The target was bovine GLIPR1-like protein 1, and the binder was a nanobody. The site combined a helical surface with neighbouring strands and loops.

Target sequence: PPKAPSITNDRFIEECLRLHNEARTNVSPPAADMKYMSWDEALAKTAEAWAKKCKFIHNSCSSKSFKCHPTFQYAGENLWLGPLTISAAKFAINMWYDERKFYDFNTRSCSQVCGHYTQVVWAYSYKVGCAVAVCPNLGSPDSALLVCNYAPAGNYPNMSPYTNGTPCSMCQGDTCENNLCRNKERDKSQRYPNWNPS

Starting nanobody: AVQLQASGGGFVQPGGSLRLSCAASGFTFGIRAMGWFRQAPGKEREFVSAILWASGTTYYADSVKGRFTISRDNSKNTVYLQMNSLRAEDTATYYCAAISASPRGNMLRFYWGQGTQVTVSS

Predicted starting complex, target first:
Amino acid sequence: PPKAPSITNDRFIEECLRLHNEARTNVSPPAADMKYMSWDEALAKTAEAWAKKCKFIHNSCSSKSFKCHPTFQYAGENLWLGPLTISAAKFAINMWYDERKFYDFNTRSCSQVCGHYTQVVWAYSYKVGCAVAVCPNLGSPDSALLVCNYAPAGNYPNMSPYTNGTPCSMCQGDTCENNLCRNKERDKSQRYPNWNPS
Amino acid sequence: AVQLQASGGGFVQPGGSLRLSCAASGFTFGIRAMGWFRQAPGKEREFVSAILWASGTTYYADSVKGRFTISRDNSKNTVYLQMNSLRAEDTATYYCAAISASPRGNMLRFYWGQGTQVTVSS
């Protein structure tokens, strides 16, 4: 039987990052302030611990100070349930992005649930960690739960996910790369060996 | 109740064609994607093709690219799989699947239909 990818698997990490950043670089209307999204080991560990519980509900840590991450106060969360035999990251992130069809940027309203999309393209959420677990109790022997956690948290009520404008025109001292604001210190990998969420 | 009704399977010679269809009903919060998976005897279930409901974006497993075409009819909540140039290795039970939005928050739910048998043999 196929196995869920590890949160340390370079291919899985690359795919999650590429798909998120492809969505973020290609938003319509264009974003003036979209930050590059990079991997966070602590968020990935939090996502892994939650995915392994095989509960198709949001992690309660996301609204509790420093319970999803040791240095980010709150975290966002997207969930996806589907069969393990497909690339969970590819399908989940593309499906989350497809919700853009339901979002009206000018009124900040959704014609259908679109909060997965708004979190994926939340300009100030610049860290992500994702995990997949096999969860037979959630429908079938090959059911997989994908969890992605984001920091800083997005989807605050009455806020736009990003500022409409010429790409990178509001990067605030960051450099611009592929319509994304890049910052070497912000985008670096950091280890969290003492972060062991349960 | 949610139902996914798959049909169109059958017996065909190598090189032949079949068209599968799957009609969805009972979904309260709209379909976000539909697709096809298959399982051959003694093998794991594998992805075949999917289509995103709003955009119409399509995905194919490498083994079927160029031979199979997925399409949808949003007015009938139905997905189709046109299978051309069939090979013995395409023999499997084909399952329709759908993904729907949850009424509460950032969750998507996955549903399976009944299988339909496709047998490719001389």
């Amino acid at each position: 039987p196929p196995k869920a990818p590890s949160i340390t698997n370079d291919r899985f990490i690359e795919e999650c990052l590429r798909l998120h950043n492809e969505a973020r670089t290609n938003v319509s209307p264009p974003a003036a302030d979209m930050k590059y999204m990079s991997w966070d080991e602590a968020l990935a560990k939090t996502a892994e611990a939650w995915a392994k519980k095989c509960k198709f509900i949001h992690n309660s840590c996301s609204s509790k100070s420093f319970k999803c991450h040791p240095t980010f106060q709150y975290a966002g969360e997207n969930l996806w349930l589907g069969p393990l035999t497909i690339s969970a990251a590819k399908f989940a992130i593309n499906m989350w992005y497809d919700e853009r069809k339901f979002y009206d940027f000018n009124t900040r309203s959704c014609s259908q649930v679109c909060g997965h999309y708004t979190q994926v393209v939340w300009a100030y959420s610049y860290k992500v960690g994702c995990a997949v677990a096999v969860c037979p109790n959630l429908g079938s022997p090959d059911s997989a739960l994908l969890v992605c956690n984001y920091a800083p948290a997005g989807n605050y009520p009455n806020m736009s996910p990003y500022t409409n404008g010429t790409p990178c025109s509001m990067c605030q001292g960051d450099t611009c790369e592929n319509n994304l604001c890049r910052n070497k210190e912000r985008d670096k990998s950091q280890r969290y060996p003492n972060w062991n969420p349960s | 109740a949610v139902q996914l009704q798959a049909s169109g399977g059958g017996f065909v010679q190598p090189g032949g064609s079949l068209r599968l269809s799957c009609a969805a009903s009972g979904f309260t919060f709209g379909i976000r994607a539909m697709g096809w998976f298959r399982q051959a005897p003694g093998k794991e279930r594998e992805f075949v093709s999917a289509i995103l409901w709003a955009s119409g974006t399509t995905y194919y497993a490498d083994s079927v690219k160029g031979r199979f075409t997925i399409s949808r009819d949003n007015s009938k909540n139905t997905v189709y799989l046109q299978m051309n140039s069939l090979r013995a290795e395409d023999t499997a039970t084909y399952y329709c699947a759908a993904i729907s939005a949850s009424p509460r928050g950032n969750m998507l739910r996955f549903y399976w239909g009944q299988g339909t048998q496709v047998t490719v043999s001389s």

Residues were numbered sequentially along each chain, not by an antibody scheme. All structures and binding changes came from computational prediction, not from bench measurements.

At the start, the binder's CDR1 and CDR2 faced the helical surface, where R32 formed a salt bridge with target E99, and S55 and Y59 hydrogen-bonded to target D98 and N94. CDR3 laid nonpolar side chains against target F56, W80, P83 and M95. This design was the initial lead.

The first variant combined L to N at position 52, G to N at 105, M to D at 107 and F to Y at 110, which made predicted binding far weaker. Binder L52 had rested on target M95 and D98, and binder M107 on target F56, I57 and L79. Making both polar may have been costly, but the variant could not be placed reliably, and no single mutation could be blamed.

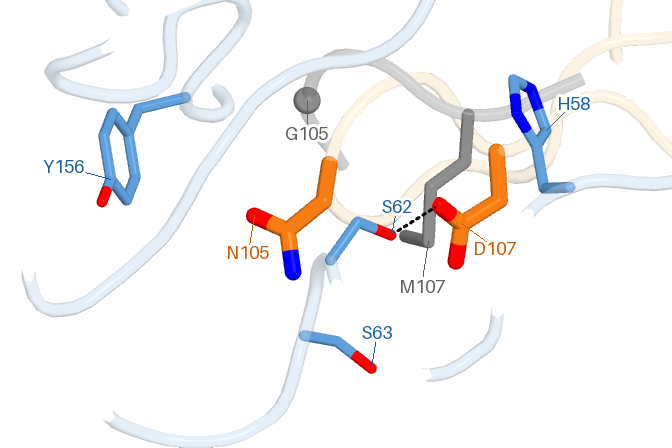
M to D at position 107 and G to N at 105 near target H58, S62, S63 and Y156, with the old binder laid onto the new pose (old side chains gray, new ones orange, target residues blue). These views use one predicted model apiece and draw its polar contacts as dashes; the description keeps to bonds found in a majority of the models.

With F to Y at position 110 alone, the binder was predicted to hold the target about as before. The ring stayed on target G82 and P83, and the tyrosine added hydrogen bonds to target S140 and S143. These may only have repaid the cost of taking the hydroxyl out of water.

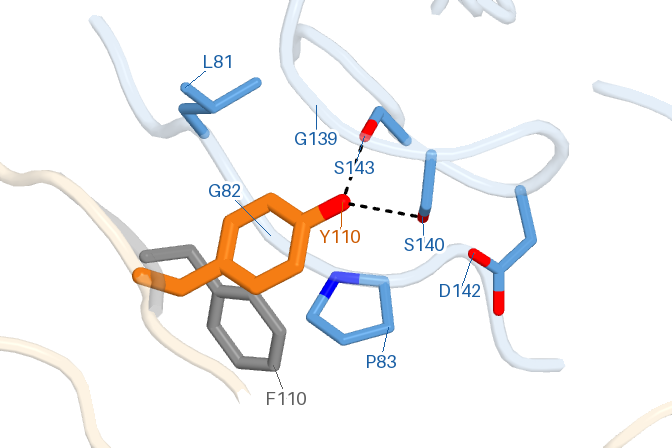
F to Y at position 110, among target G82, P83, S140 and S143.

After G to E at position 105, modelled engagement intensified, and this variant became the current lead. The glycine had grazed target H58 and V113, whereas the glutamate had no lasting partner. Binder F47 gained target T85 and binder L108 lost target M95, an exchange that did not clearly explain the improvement.

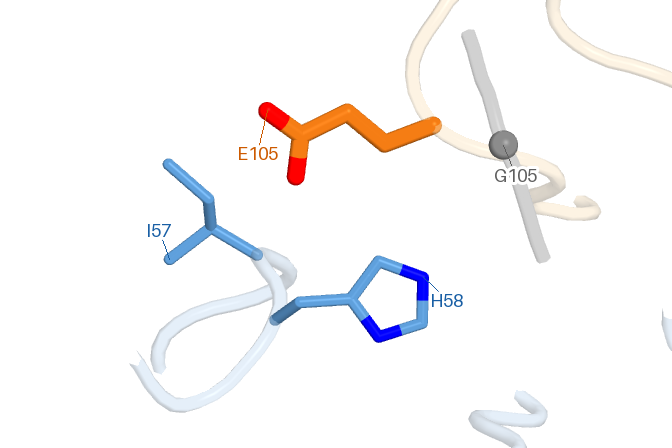
G to E at position 105, near target I57 and H58.

N to G at position 106 made predicted binding essentially no different. The asparagine had lain against target H116 and made a backbone hydrogen bond to it, while glycine only skimmed target V113 and H116. Contacts gained elsewhere, including binder L108 with target M95, may have compensated.

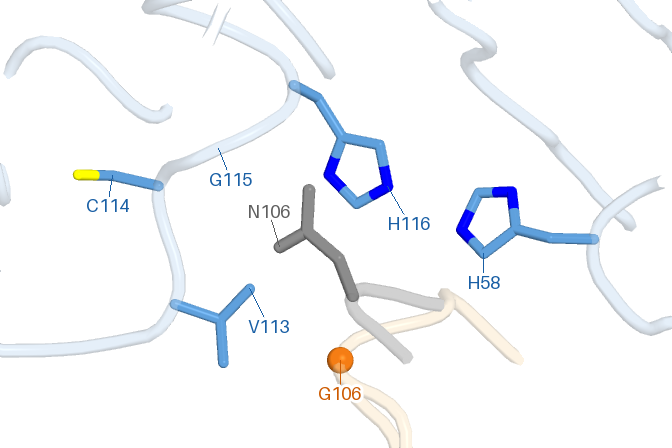
N to G at position 106, beside target H58, V113 and H116.

Once F to S at position 29 was introduced, the binder was expected to bind much like the current lead. The phenylalanine had no persistent target contact and the serine merely brushed target Q112, suggesting that this CDR1 position contributed little.

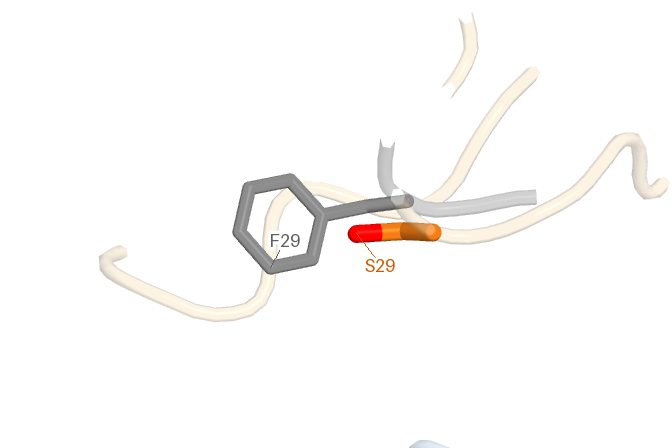
F to S at position 29, with no target residue near enough to draw.

With A to M at position 33, I to V at 99, E to Y at 105 and M to L at 107, computed engagement faded. Binder positions 33 and 99 still met target M95, binder Y105 reached target I57, and binder L107 added target H58 and L79 to its contact with F56. The extra contacts did not translate into a gain, and the mutations' separate effects were unresolved.

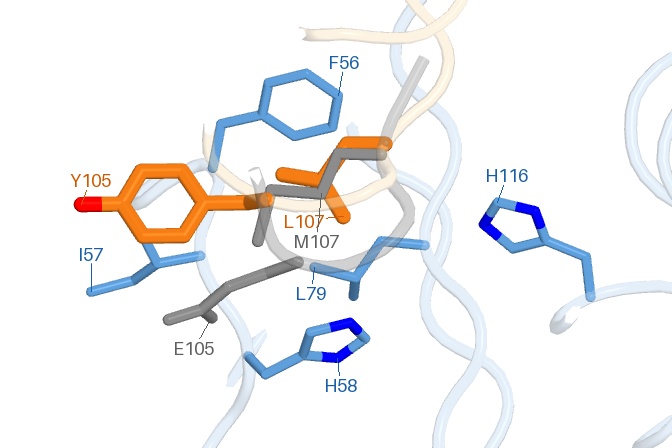
M to L at position 107 and E to Y at 105, near target F56, I57, H58 and L79.

E to M at position 105 left predicted binding about the same. Methionine settled against target V113, where glutamate had lacked a stable contact, so a negative charge did not seem essential here. The current lead kept E105.

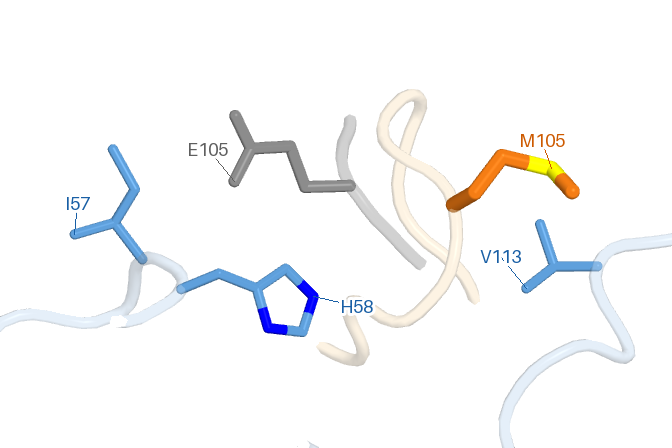
E to M at position 105, near target I57, H58 and V113.

Given I to V at position 99, E to G at 105, N to G at 106 and R to E at 109, the modelled binder probably held the target more loosely. Binder E109 lay closer against target F56 than the arginine had, but backbone hydrogen bonds to target H116 and D98 were lost. Undoing the earlier mutation at 105 may have contributed, as may shortening residue 99.

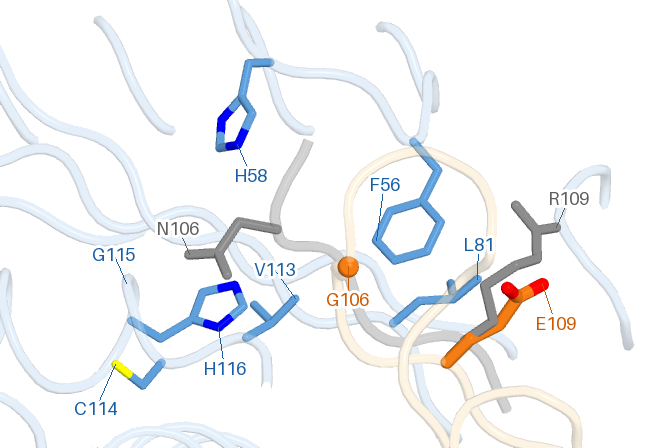
N to G at position 106 and R to E at 109, with target F56, L81, V113 and H116.

The next variant carried R to Y at position 32, S to Y at 55, Y to L at 59 and F to Y at 110, and its predicted engagement fell sharply. No dependable binding pose emerged. Tyrosine at 110 had been tolerated earlier, so the likelier cause lay among the other mutations, which replaced the side chains bonding to target E99, D98 and N94.

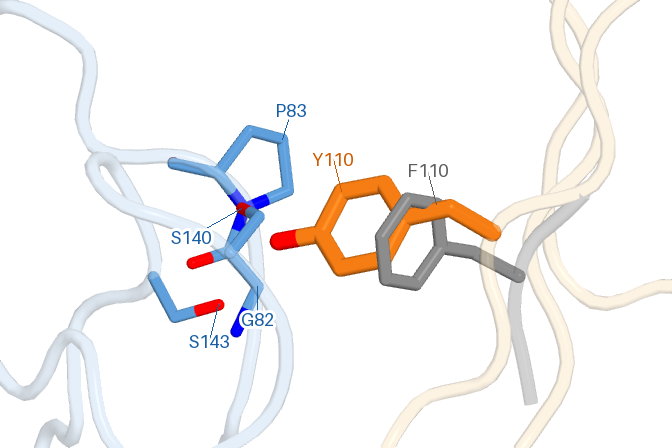
F to Y at position 110 near target G82, P83, S140 and S143, with the old binder overlaid on the new pose.

F to H at position 110 made no real difference to computed binding. In the current lead, phenylalanine covered target L81, G82, P83 and S143, and the smaller, more polar histidine kept only L81. Full coverage of this patch appeared dispensable.

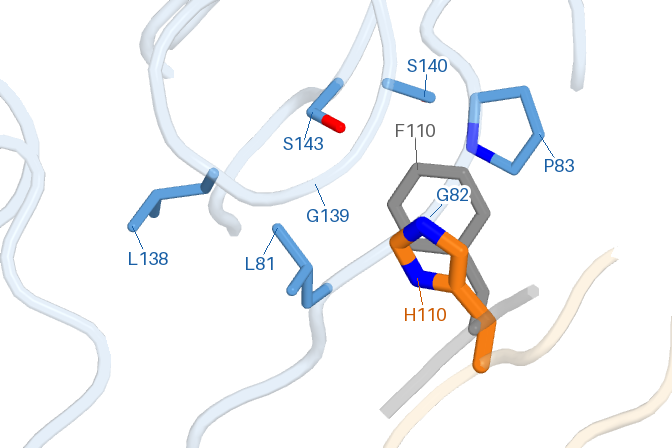
F to H at position 110, among target L81, G82, P83 and S143.

Once R to F at position 109 was made, the binder was predicted to grip the target much as before. The arginine had only brushed target F56, while the new ring lay against it. Pairing aromatic rings is often favorable, but here it brought no clear benefit, and the current lead kept R109.

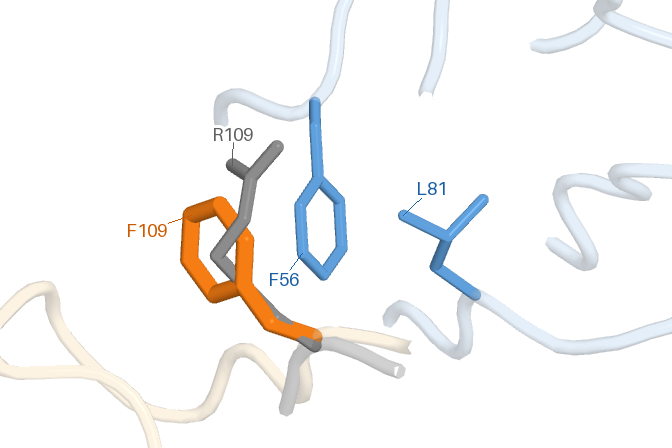
R to F at position 109, near target F56 and L81.

With F to G at position 110, modelled engagement strengthened, and this variant became the current lead. Glycine gave up the ring's contacts and only grazed target G139, while binder R32 gained a hydrogen bond to target Q112. Removing the ring may have let the binder settle differently, though the local contacts did not explain the gain.

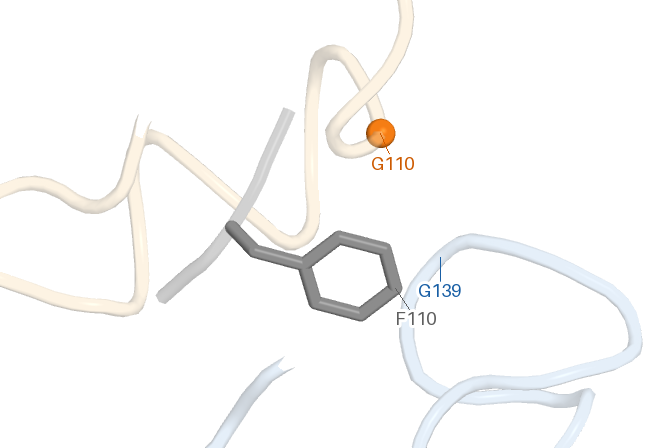
F to G at position 110 near target G139, with the old binder laid onto the new pose.

Together, G to N at position 30, M to S at 34, R to D at 104 and G back to F at 110 made predicted binding stronger, and all were carried into the current lead. The restored ring met target G82, P83 and S143, and binder L108 gained target F56. Binder N30 only skimmed target Q112, and neither 34 nor 104 had a lasting target partner before or after. Since removing the ring had just helped, the gain may have involved indirect effects of the other mutations on loop shape or charge, but none was tested alone.

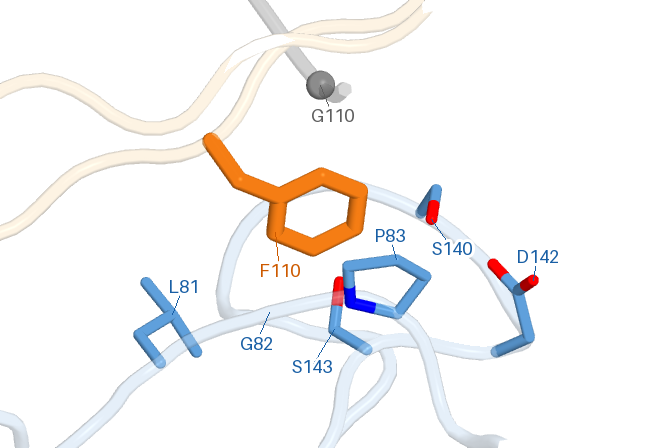
G to F at position 110 among target L81, G82, P83 and S143, with the old binder overlaid on the new pose.

With I to V at position 99 alone, the binder was predicted to bind more loosely. Isoleucine had spanned target W80 and M95, whereas valine, one carbon shorter, reached only M95. Binder A54 and S55 also lost their backbone hydrogen bonds to target D98. The larger side chain seemed to fill this nonpolar spot better, consistent with both earlier variants that carried valine here.

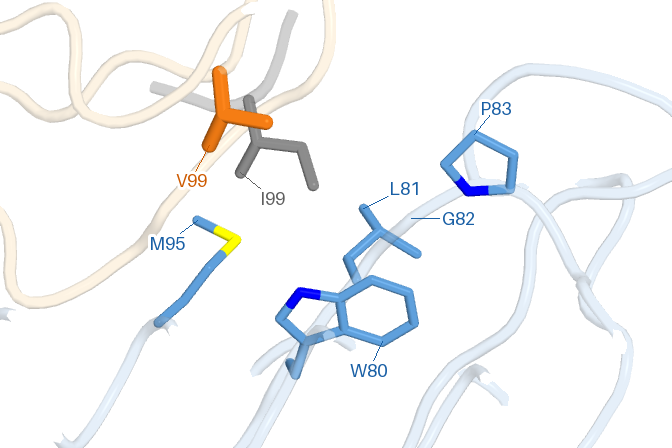
I to V at position 99, near target W80, P83 and M95.

The best design overall carried G to N at position 30, M to S at 34, R to D at 104 and G to E at 105. It was predicted to bind far better than the starting nanobody, and its interface was modelled with confidence.

Final nanobody: AVQLQASGGGFVQPGGSLRLSCAASGFTFNIRASGWFRQAPGKEREFVSAILWASGTTYYADSVKGRFTISRDNSKNTVYLQMNSLRAEDTATYYCAAISASPDENMLRFYWGQGTQVTVSS

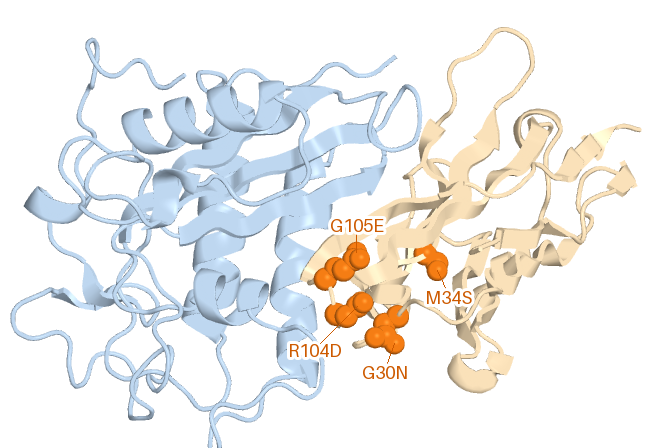
The final complex, with the target pale blue, the binder pale orange and the side chains that differ from the start as orange spheres.

The predictions favored a binder that met the target's helical surface with matching polar groups: arginine at 32 for target E99, serine at 55 for target D98, and tyrosine at 59 for target F91 and N94. They also favored nonpolar side chains, most clearly isoleucine at 99 against target W80 and M95, with binder L52 on the helical surface and binder M107 and L108 on target F56. Framework residues F37, F47 and W112 added aromatic cover around target P83 and F91.

Glutamate at 105 was preferred to glycine, and methionine served about as well as glutamate. Positions 29, 106 and 109 tolerated the single mutations tried, and the best choice at 110 may have depended on the rest of the sequence. The predictions argued against shortening I99, making 52 and 107 polar together, or replacing 32, 55 and 59 together, though only the first was tested in isolation. Added contacts alone were a poor guide to predicted gains.